Biochemist: The target is a DUF4326 domain-containing protein from Frankiaceae: MGAGETAVVRLPGLYQPYGPLLRHLRAAGLLVRIGRGTPWGNPYRLRPGASVDERAEVIAAYERDLLARPDLLARLPELRGRALGCWCAPLPCHGDVLARLANVAGQAGS

The starting antibody Fv, numbered sequentially along each chain, is: VH: QVHLQQSGAELMKPGASVKISCKATGYTLTLYAMEWVKQRPGHGLEWLGEIHSLVGKIHYNEKFKGKATFTTDTSSNTAYMQLSSLTSEDSAVYYCSRRATYAGEDYWGQGTSVTVSS VL: DIVMTQATPSIPVTPGESVSISCRSNKSYLNEGLNKGFYWFLQRPGQSPRLLIFRLSNRASGVPDRFSGSGSGTAFTLRISRVEAADVGIYFCLQYFQPPYTFGAGTKLELK

Folding the sequences together gives this model.
Amino acid sequence: MGAGETAVVRLPGLYQPYGPLLRHLRAAGLLVRIGRGTPWGNPYRLRPGASVDERAEVIAAYERDLLARPDLLARLPELRGRALGCWCAPLPCHGDVLARLANVAGQAGS
Amino acid sequence: QVHLQQSGAELMKPGASVKISCKATGYTLTLYAMEWVKQRPGHGLEWLGEIHSLVGKIHYNEKFKGKATFTTDTSSNTAYMQLSSLTSEDSAVYYCSRRATYAGEDYWGQGTSVTVSS
Amino acid sequence: DIVMTQATPSIPVTPGESVSISCRSNKSYLNEGLNKGFYWFLQRPGQSPRLLIFRLSNRASGVPDRFSGSGSGTAFTLRISRVEAADVGIYFCLQYFQPPYTFGAGTKLELK
């Protein structure tokens, strides 16, 4: 993760402890969960074994929806410079969209 | 209160370029996608693409890549579309549209007629 | 590109009648949740298009409840019960499943 860059990090499975990096990020207030139950969650379900194409389709749909959510886009600064925790990494996921948009948003000059 | 006001009709010669403006009032355009749509008589609606200035996203319909160029000016709260190398195929009414939000809020400009004469 | 087909270019109606307008995609989506990318618009004579139905089945603000949208797979339907004179115009479907986003060619609703 680059300095000041928003990036996705993998959370451990249910009942598995955090490793040293995640414990550090959490203690520093730099870990933000983006899974279901948070405003950032991906509403599109992917079954186990979903193809690369279906996963890409869902991620594109997530971005389409997010770009139509000005209420959430106004909150992108909450994600800037944070580690975005989800269980899907390293597979492509909605977290990749959030990280990309958070890193770009707020860089706008006049 | 939300309004999209487009620039007036344009009569153009083949090979020229034209720039259509779409001034937004009643909201700040940075948090919303702006779409551009082409309508020819007897034809349906064609999506030309979208621009989202907050995230720097511009997506052109590949059919119109190189033909249409989208920009915004946040200081004047105005979106622009430039059409280059005009031909008779470009004669149409062009709309700007604030892409419907997830909650279904939708606004369209009044349309700008472009006529390309030989 | 996804082609959205509205097979019927014009439907003559009598006020009070119920009608259905169909739209079909030439491409199936892999995830069923993507049908939420389906929209309906109305363009009345001399006016800009206006959103009627968003995300498959939700009515836009100010749209009467006699308008309803539905669909599954590649087939989508706009139903208008108790048609009124103000309902005349051209109805377009739109897909936001996959760029480039595409409209159907339109179905004109006109009084007999």
């Amino acid at each position: 993760m680059g300095a000041g860059e928003t990036a996705v990090v993998r959370l451990p499975g249910l009942y598995q402890p955090y490793g040293p990096l995640l414990r550090h990020l959490r203690a520093a207030g730099l870990l933000v969960r983006i899974g279901r139950g948070t405003p950032w969650g991906n509403p599109y379900r992917l079954r186990p074994g979903a193809s690369v194409d279906e996963r890409a389709e869902v991620i594109a749909a997530y971005e389409r929806d997010l770009l139509a959510r000005p209420d959430l886009l106004a909150r992108l600064p909450e994600l800037r410079g944070r580690a975005l925790g989800c269980w899907c990494a390293p597979l492509p996921c909605h977290g990749d969209v959030l990280a990309r948009l958070a890193n770009v948003a707020g860089q706008a000059g006049s | 209160q939300v309004h999209l006001q487009q620039s007036g009709a344009e009569l153009m010669k083949p090979g020229a370029s034209v720039k259509i403006s779409c001034k937004a009032t009643g909201y700040t355009l940075t948090l919303y996608a702006m779409e551009w749509v082409k309508q020819r008589p007897g034809h349906g609606l064609e999506w030309l693409g979208e621009i989202h200035s907050l995230v720097g996203k511009i997506h052109y319909n590949e059919k119109f890549k190189g033909k249409a160029t989208f920009t915004t000016d946040t200081s004047s709260n105005t979106a622009y579309m430039q059409l280059s190398s005009l031909t008779s195929e470009d004669s149409a009414v062009y709309y700007c549209s604030r892409r419907a939000t997830y909650a279904g809020e939708d606004y369209w400009g009044q349309g700008t007629s472009v006529t390309v004469s030989s | 590109d996804i082609v959205m087909t509205q097979a019927t270019p014009s439907i003559p109606v009598t006020p009070g009648e119920s009608v259905s307008i169909s739209c079909r995609s030439n491409k199936s989506y892999l995830n069923e949740g993507l049908n939420k990318g389906f929209y309906w618009f109305l363009q009345r004579p001399g006016q800009s298009p206006r959103l009627l139905i968003f995300r498959l089945s939700n009515r836009a603000s100010g749209v009467p409840d006699r308008f309803s949208g539905s669909g599954s797979g590649t087939a989508f339907t706009l139903r208008i019960s108790r048609v009124e004179a103000a309902d005349v115009g051209i109805y377009f479907c739109l897909q936001y499943f996959q760029p480039p986003y595409t409209f159907g060619a339109g179905t004109k609703l006109e009084l007999k």

Structural biologist: Every structure and binding outcome here is computed, not measured.

Biochemist: Take heavy-chain Y102->F with light-chain N31->F/Y101->E. Heavy-chain Y102 contacts target D65, A68 and R69; light-chain N31 hydrogen-bonds to target R45, E54 and E57, and Y101 grazes target R64. Would this candidate improve predicted binding?

Structural biologist: No, a large setback, with no reliable pose. Phenylalanine cannot make asparagine's side-chain hydrogen bonds, which may contribute.

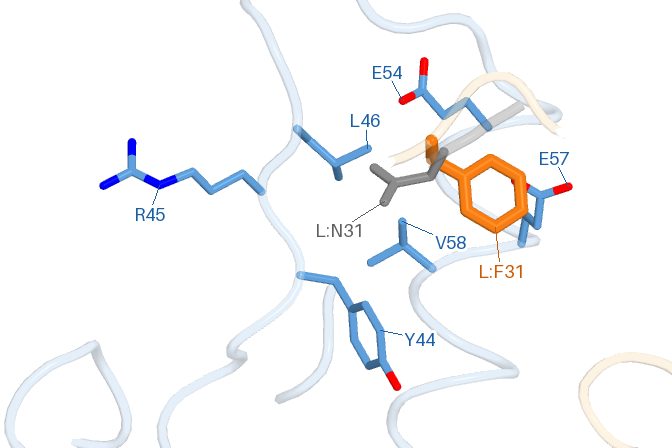
Light-chain N31->F on the earlier pose near target R45, E54 and E57, with the old side chain gray, the new orange and the target blue. Throughout, dashed lines are the polar contacts of just the one model drawn; a bond that most other predictions lack is treated as absent in the text.

Biochemist: Heavy-chain K57 forms a salt bridge with target E63 and packs against L67; light-chain Y29 brushes target E57. Is heavy-chain K57->L with light-chain Y29->P a predicted gain, loss or neutral?

Structural biologist: A large loss, leaving the placement uncertain. Leucine cannot pair with the target's charge, a plausible cost.

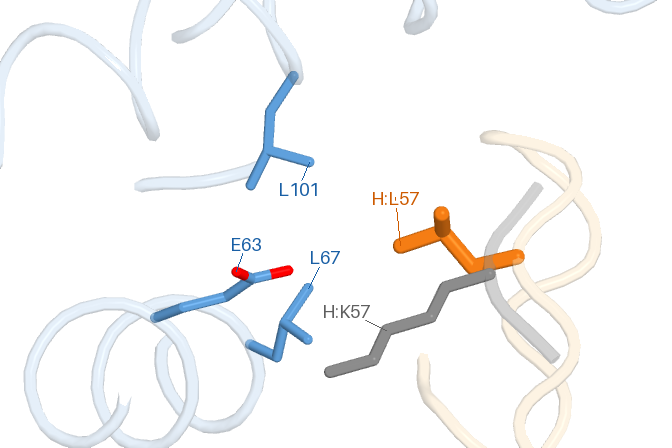
Heavy-chain K57->L on the earlier pose near target E63, L67 and L101.

Biochemist: Is heavy-chain T101->G with light-chain Y96->F expected to enhance or reduce affinity? The threonine rests on target P70, and the tyrosine's backbone hydrogen-bonds to target R64.

Structural biologist: Expected to reduce it sharply, with no dependable pose. Glycine offers the proline no side chain and may loosen CDR-H3.

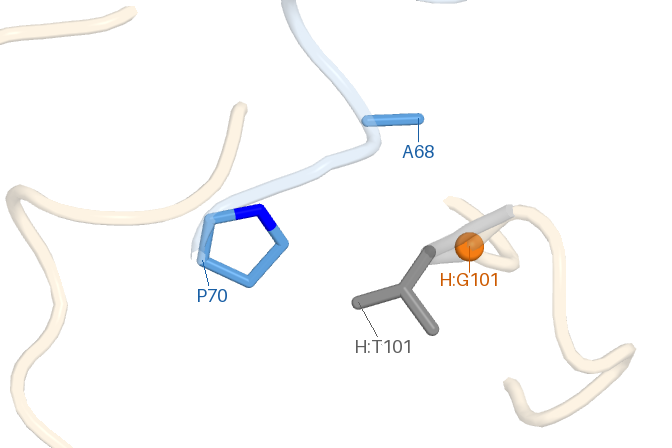
Heavy-chain T101->G near target A68 and P70.

Biochemist: Heavy-chain R99 and light-chain Y29 only skim target R64 and E57, respectively. Would heavy-chain R99->I with light-chain Y29->W improve on the best design so far?

Structural biologist: No, a large predicted setback. Isoleucine makes no steady contact, and tryptophan adds little. Light-chain R55 gains a salt bridge to target D65, but heavy-chain L31 loses target L73 and A74, and H52 loses L73, suggesting a shifted fit.

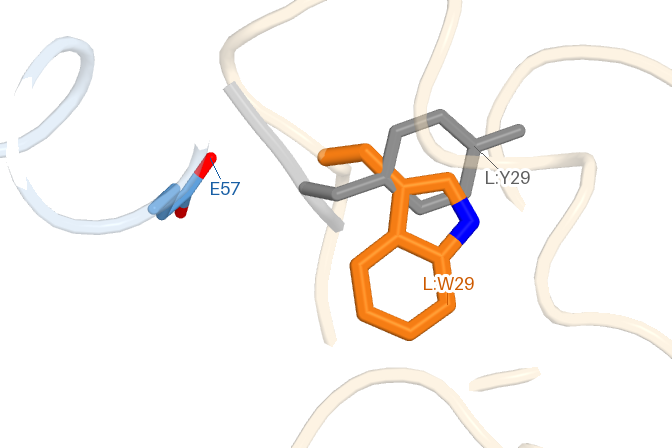
Light-chain Y29->W near target E57.

Biochemist: Gain, loss or neutral for heavy-chain Y32->S/L54->I/R99->P? Y32 lies against target P70, L54 against target L73 and A105, and R99 just reaches target R64.

Structural biologist: A large computed loss, without a trustworthy pose. Serine gives up aromatic packing, and proline might distort CDR-H3.

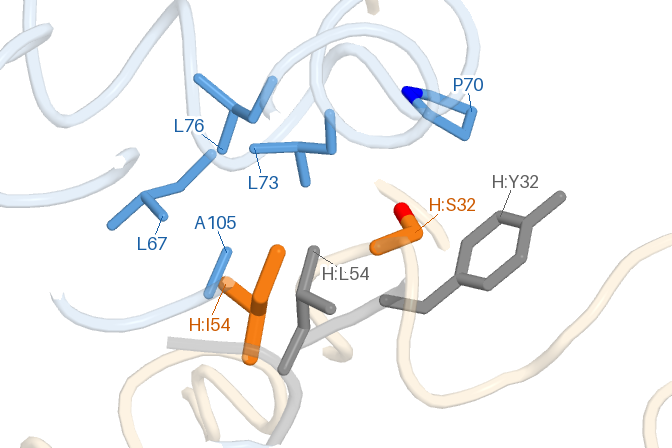
Heavy-chain Y32->S/L54->I near target P70, L73 and A105.

Biochemist: What is expected of affinity with heavy-chain Y32->R/A33->V? Y32 covers target P70, while A33 has no steady partner.

Structural biologist: A steep reduction, and the pose is unresolved. Arginine may suit the proline's nonpolar ring less well than tyrosine does, though valine could also be responsible.

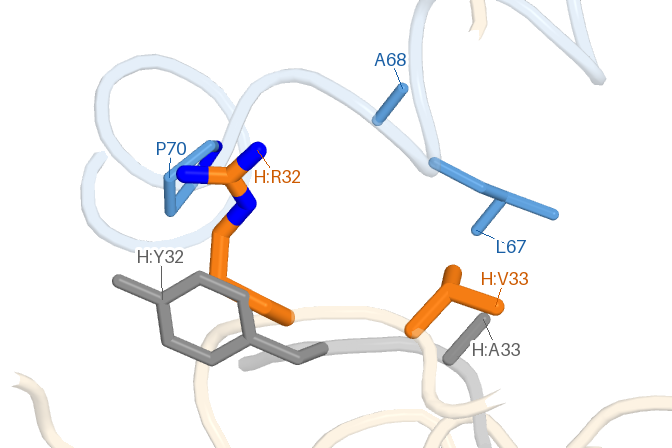
Heavy-chain Y32->R/A33->V near target L67, A68 and P70.

Biochemist: Would light-chain Y29->P/L34->I be an improvement? Y29 grazes target E57, and L34 nestles against target Y44, E57 and A61.

Structural biologist: No, a large predicted setback, with no clear placement. Isoleucine branches closer to the backbone and may fit that surface poorly.

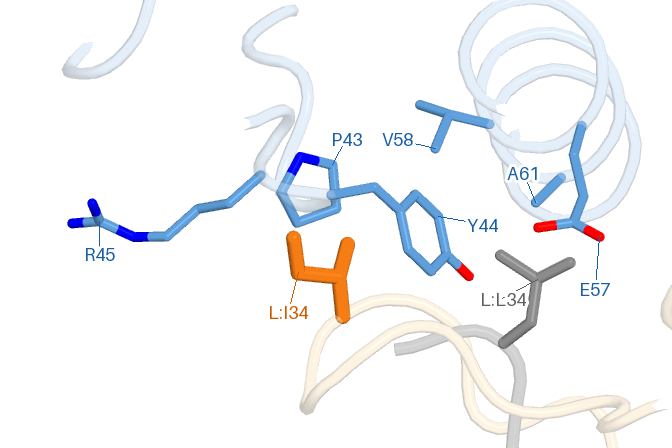
Light-chain L34->I on the earlier pose near target Y44, E57 and A61.

Biochemist: How would you label light-chain G33->Y/L34->I/F97->S? Besides L34's packing, G33 brushes target Y44 and F97 brushes target R64.

Structural biologist: A large predicted loss, again without a convincing pose. Both candidates with that isoleucine fare badly, but neither isolates it.

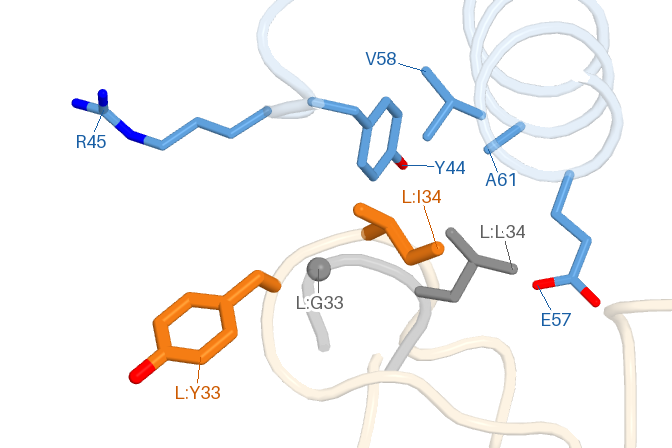
Light-chain G33->Y/L34->I near target Y44, R45 and E57.

Biochemist: Should light-chain G33->Q/Y96->F raise or lower affinity? G33 hardly reaches target Y44, while Y96's backbone bonds to target R64.

Structural biologist: Expected to lower it greatly. Glutamine packs against target Y44 and hydrogen-bonds to R45's backbone, but phenylalanine only skims R64. Heavy-chain L31 loses its packing and Y102 its backbone bond to target A68, apparently outweighing the additions.

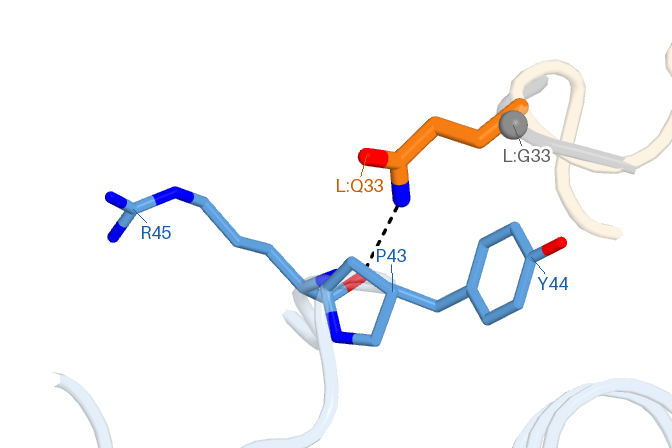
Light-chain G33->Q near target P43, Y44 and R45.

Biochemist: Light-chain L30 lies along target D53, E54 and E57, its backbone bonding to E57; light-chain Y101 grazes target R64. Would switching to L30->Y/Y101->D help?

Structural biologist: No, a large computed setback. Aspartate pairs with target R64, as does heavy-chain E50, and light-chain K27 pairs with target E57. But the new tyrosine has no steady contact, and heavy-chain L31 and L54 lose packing, which salt bridges seemingly cannot offset.

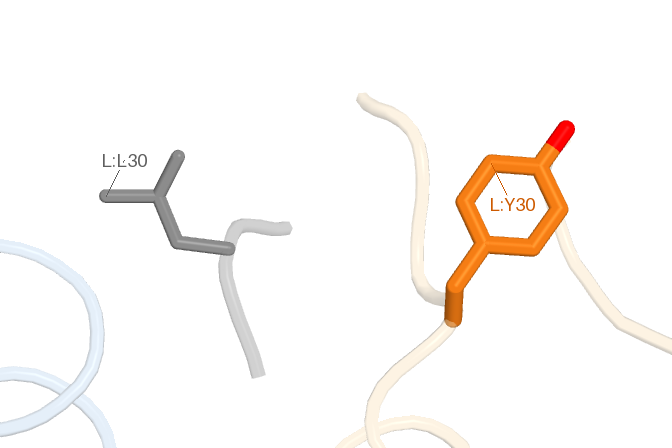
Light-chain L30->Y, with the old binder laid onto the new pose and no target residue close enough to draw.

Biochemist: Gain, loss or neutral for heavy-chain G56->E/A100->G with light-chain G37->D? The originals lightly touch target V104, A68 and R64, respectively.

Structural biologist: A predicted loss. Glutamate packs against target V104, while the new glycine has no steady contact. Aspartate pairs with target R64 but sits near D65, where like charges may repel. Heavy-chain L31 and L54 again lose packing.

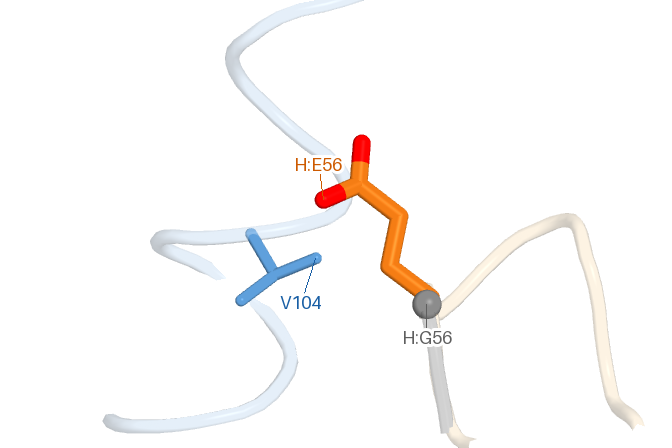
Heavy-chain G56->E near target V104.

Biochemist: Is heavy-chain H52->L/L54->F/G56->R expected to enhance or reduce affinity? H52 contacts target L67 and L73, L54 contacts target L73 and A105, and G56 skims target V104.

Structural biologist: Expected to enhance it, so these replacements carry forward in the best design so far. Leucine keeps histidine's partners, and arginine packs against target V104. Phenylalanine adds target A74, P77 and G106, with a backbone hydrogen bond to G106. Heavy-chain V55 trades target L67 for A105. Fuller coverage of this nonpolar patch probably helps, though no replacement earns the credit alone.

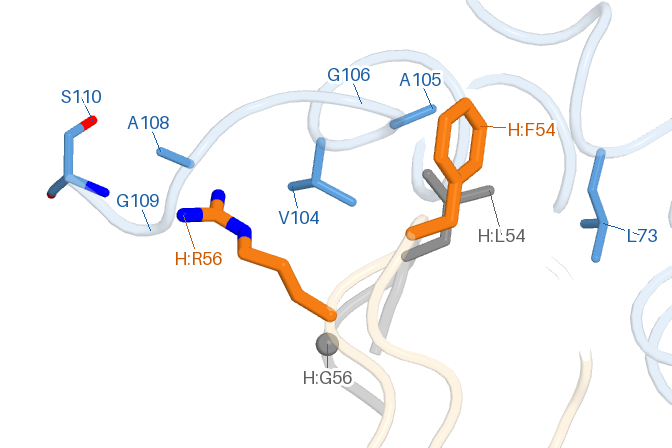
Heavy-chain L54->F/G56->R near target L73, V104, A105 and G106.

Biochemist: Would heavy-chain A100->S/Y102->L improve on that? A100 brushes target A68; Y102 packs against target D65, A68 and R69 and bonds to A68 through its backbone.

Structural biologist: No, a large predicted setback, with no reliable placement. Leucine may be a poor substitute for the broad aromatic ring.

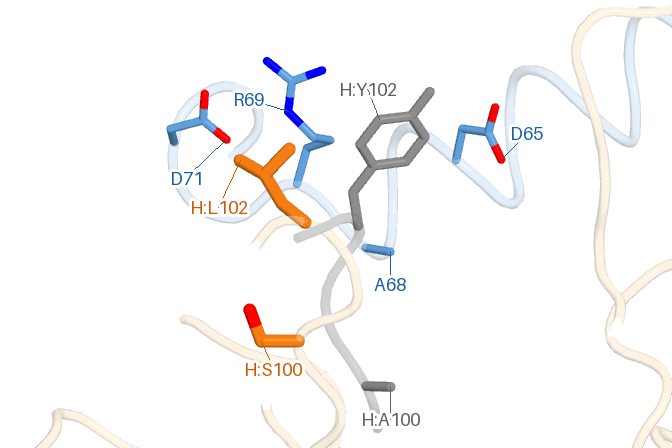
Heavy-chain A100->S/Y102->L on the earlier pose near target D65, A68 and R69.

Biochemist: How do you label light-chain L34->N/Y96->R? L34 now rests on target Y44 and E57, and Y96 only grazes target R64.

Structural biologist: A large computed loss, with the pose in doubt. Asparagine sacrifices nonpolar packing, and arginine could repel target R64.

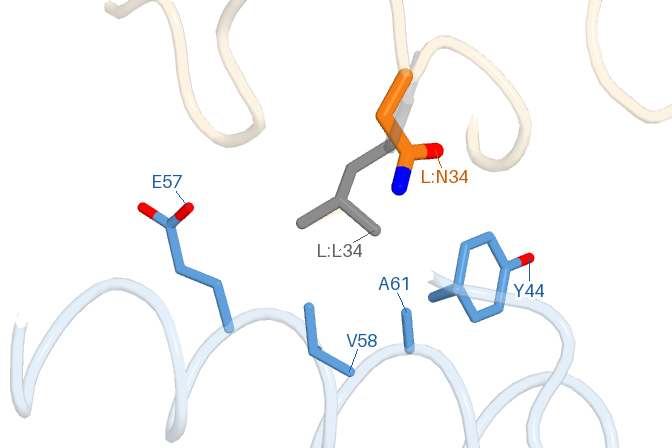
Light-chain L34->N on the earlier pose near target Y44, E57 and A61.

Biochemist: What should heavy-chain Y32->I/Y102->L with light-chain K27->R do to affinity? The tyrosines cover target P70 and D65, A68 and R69, respectively; the lysine skims target E57.

Structural biologist: It is expected to fall sharply. Isoleucine and leucine keep the tyrosines' contacts, while arginine finds no steady partner. Light-chain R55 pairs with target D65, but heavy-chain L31 and L52 lose target L73, and L31 also loses A74. The tyrosines may help position neighboring loops.

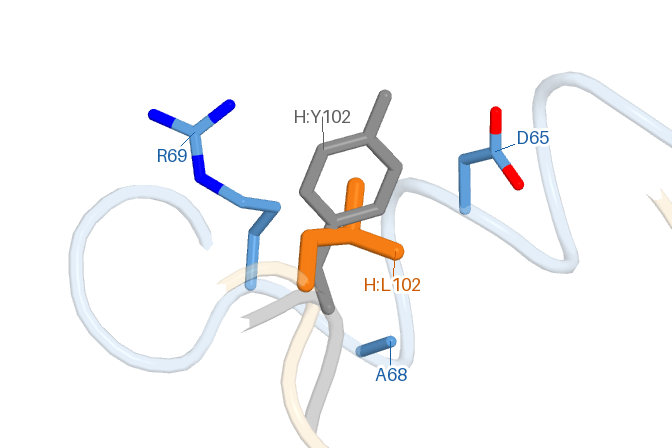
Heavy-chain Y102->L near target D65, A68 and R69.

Biochemist: Would heavy-chain A100->P with light-chain L30->R beat the best design so far? The alanine brushes target A68, and the leucine lies along target D53, E54 and E57.

Structural biologist: Yes, a predicted improvement, and both carry forward. Arginine touches fewer residues but forms a salt bridge with target E54, plausibly suiting this acidic patch. Proline still only brushes target A68 and may stiffen CDR-H3. Light-chain N31 loses target V58. The two replacements' contributions cannot be separated.

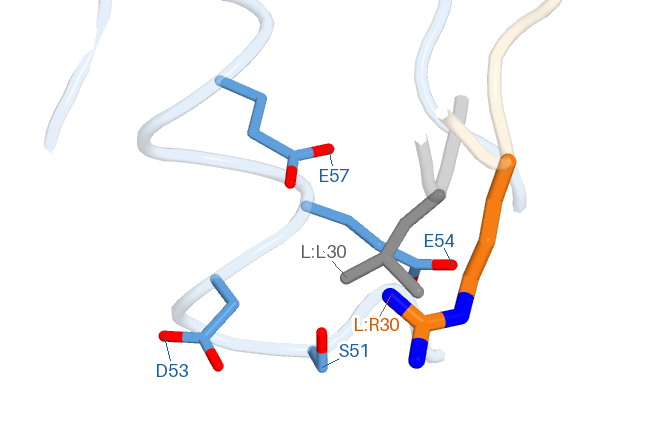
Light-chain L30->R near target D53, E54 and E57.

Biochemist: Gain, loss or neutral for heavy-chain L31->Y/R99->M with light-chain Y29->I? L31 packs against target L73 and A74, R99 grazes target R64, and Y29 now rests on target E57.

Structural biologist: A large predicted loss, with no credible pose. Tyrosine may be too bulky for the leucine's site.

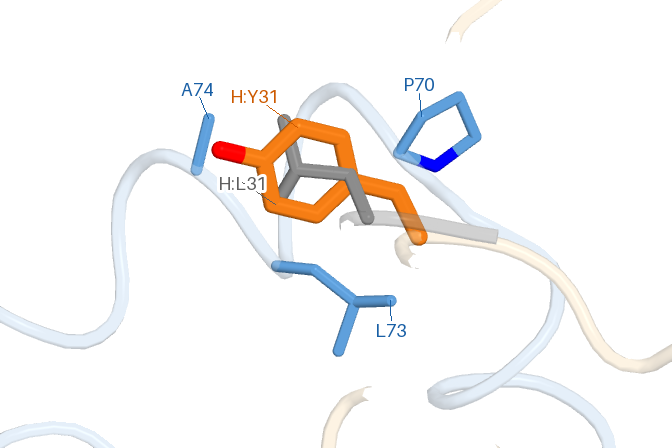
Heavy-chain L31->Y near target P70, L73 and A74.

Biochemist: Is heavy-chain A33->I/D106->N with light-chain Y29->P expected to enhance or reduce affinity? Neither heavy-chain residue has a steady contact, and Y29 leans on target E57.

Structural biologist: Expected to do neither, so the best design so far stays. Isoleucine reaches target L67, asparagine stays out of contact, and proline only skims target E57. Light-chain R30 gains a salt bridge to target D53 and a backbone bond to E57, but light-chain K27 loses its bridge to E57 and heavy-chain R56 loses target V104. These may cancel. Proline is evidently tolerable here, so it need not explain the earlier setbacks.

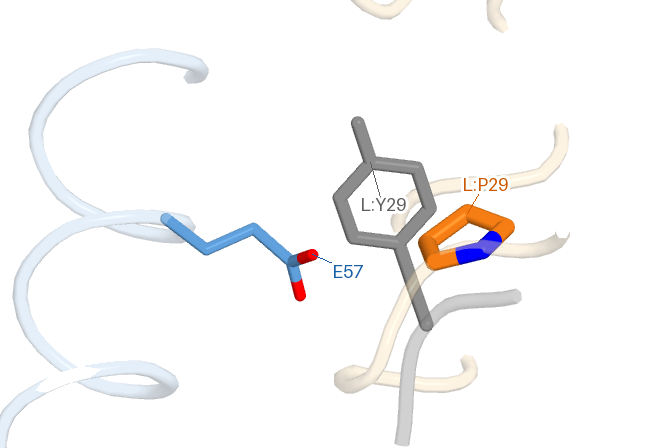
Light-chain Y29->P near target E57.

Biochemist: Which design is best overall?

Structural biologist: The one with heavy-chain H52->L/L54->F/G56->R/A100->P and light-chain L30->R. It is predicted to bind better than the start, with a moderately confident interface: VH: QVHLQQSGAELMKPGASVKISCKATGYTLTLYAMEWVKQRPGHGLEWLGEILSFVRKIHYNEKFKGKATFTTDTSSNTAYMQLSSLTSEDSAVYYCSRRPTYAGEDYWGQGTSVTVSS VL: DIVMTQATPSIPVTPGESVSISCRSNKSYRNEGLNKGFYWFLQRPGQSPRLLIFRLSNRASGVPDRFSGSGSGTAFTLRISRVEAADVGIYFCLQYFQPPYTFGAGTKLELK

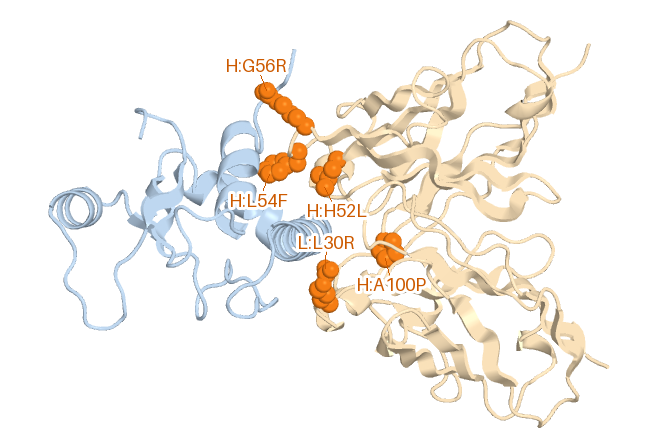
The final complex, with the target pale blue, the binder pale orange and side chains that differ from the start as orange spheres.

Biochemist: What does this target want from a binder?

Structural biologist: The predictions favor nonpolar side chains at heavy-chain L31, L52, F54 and V55, covering the patch around target L67, L73, A74 and A105. Heavy-chain Y32 and T101 pack against target P70, and an aromatic Y102 covers target D65, A68 and R69. Light-chain L34 supplies packing against target Y44.

Around these, they favor positive charges facing acids: heavy-chain K57 with target E63, and light-chain K27 and R30 with target E57 and E54. Polar groups also meet the target's backbone, heavy-chain R56 at Q107 and A108, and light-chain N31 at R45.

Since replacements always come in groups, individual preferences remain inferences. The predictions argue against shrinking the heavy-chain tyrosines, disturbing light-chain L34, or gaining salt bridges at the expense of heavy-chain L31's packing on target L73 and A74.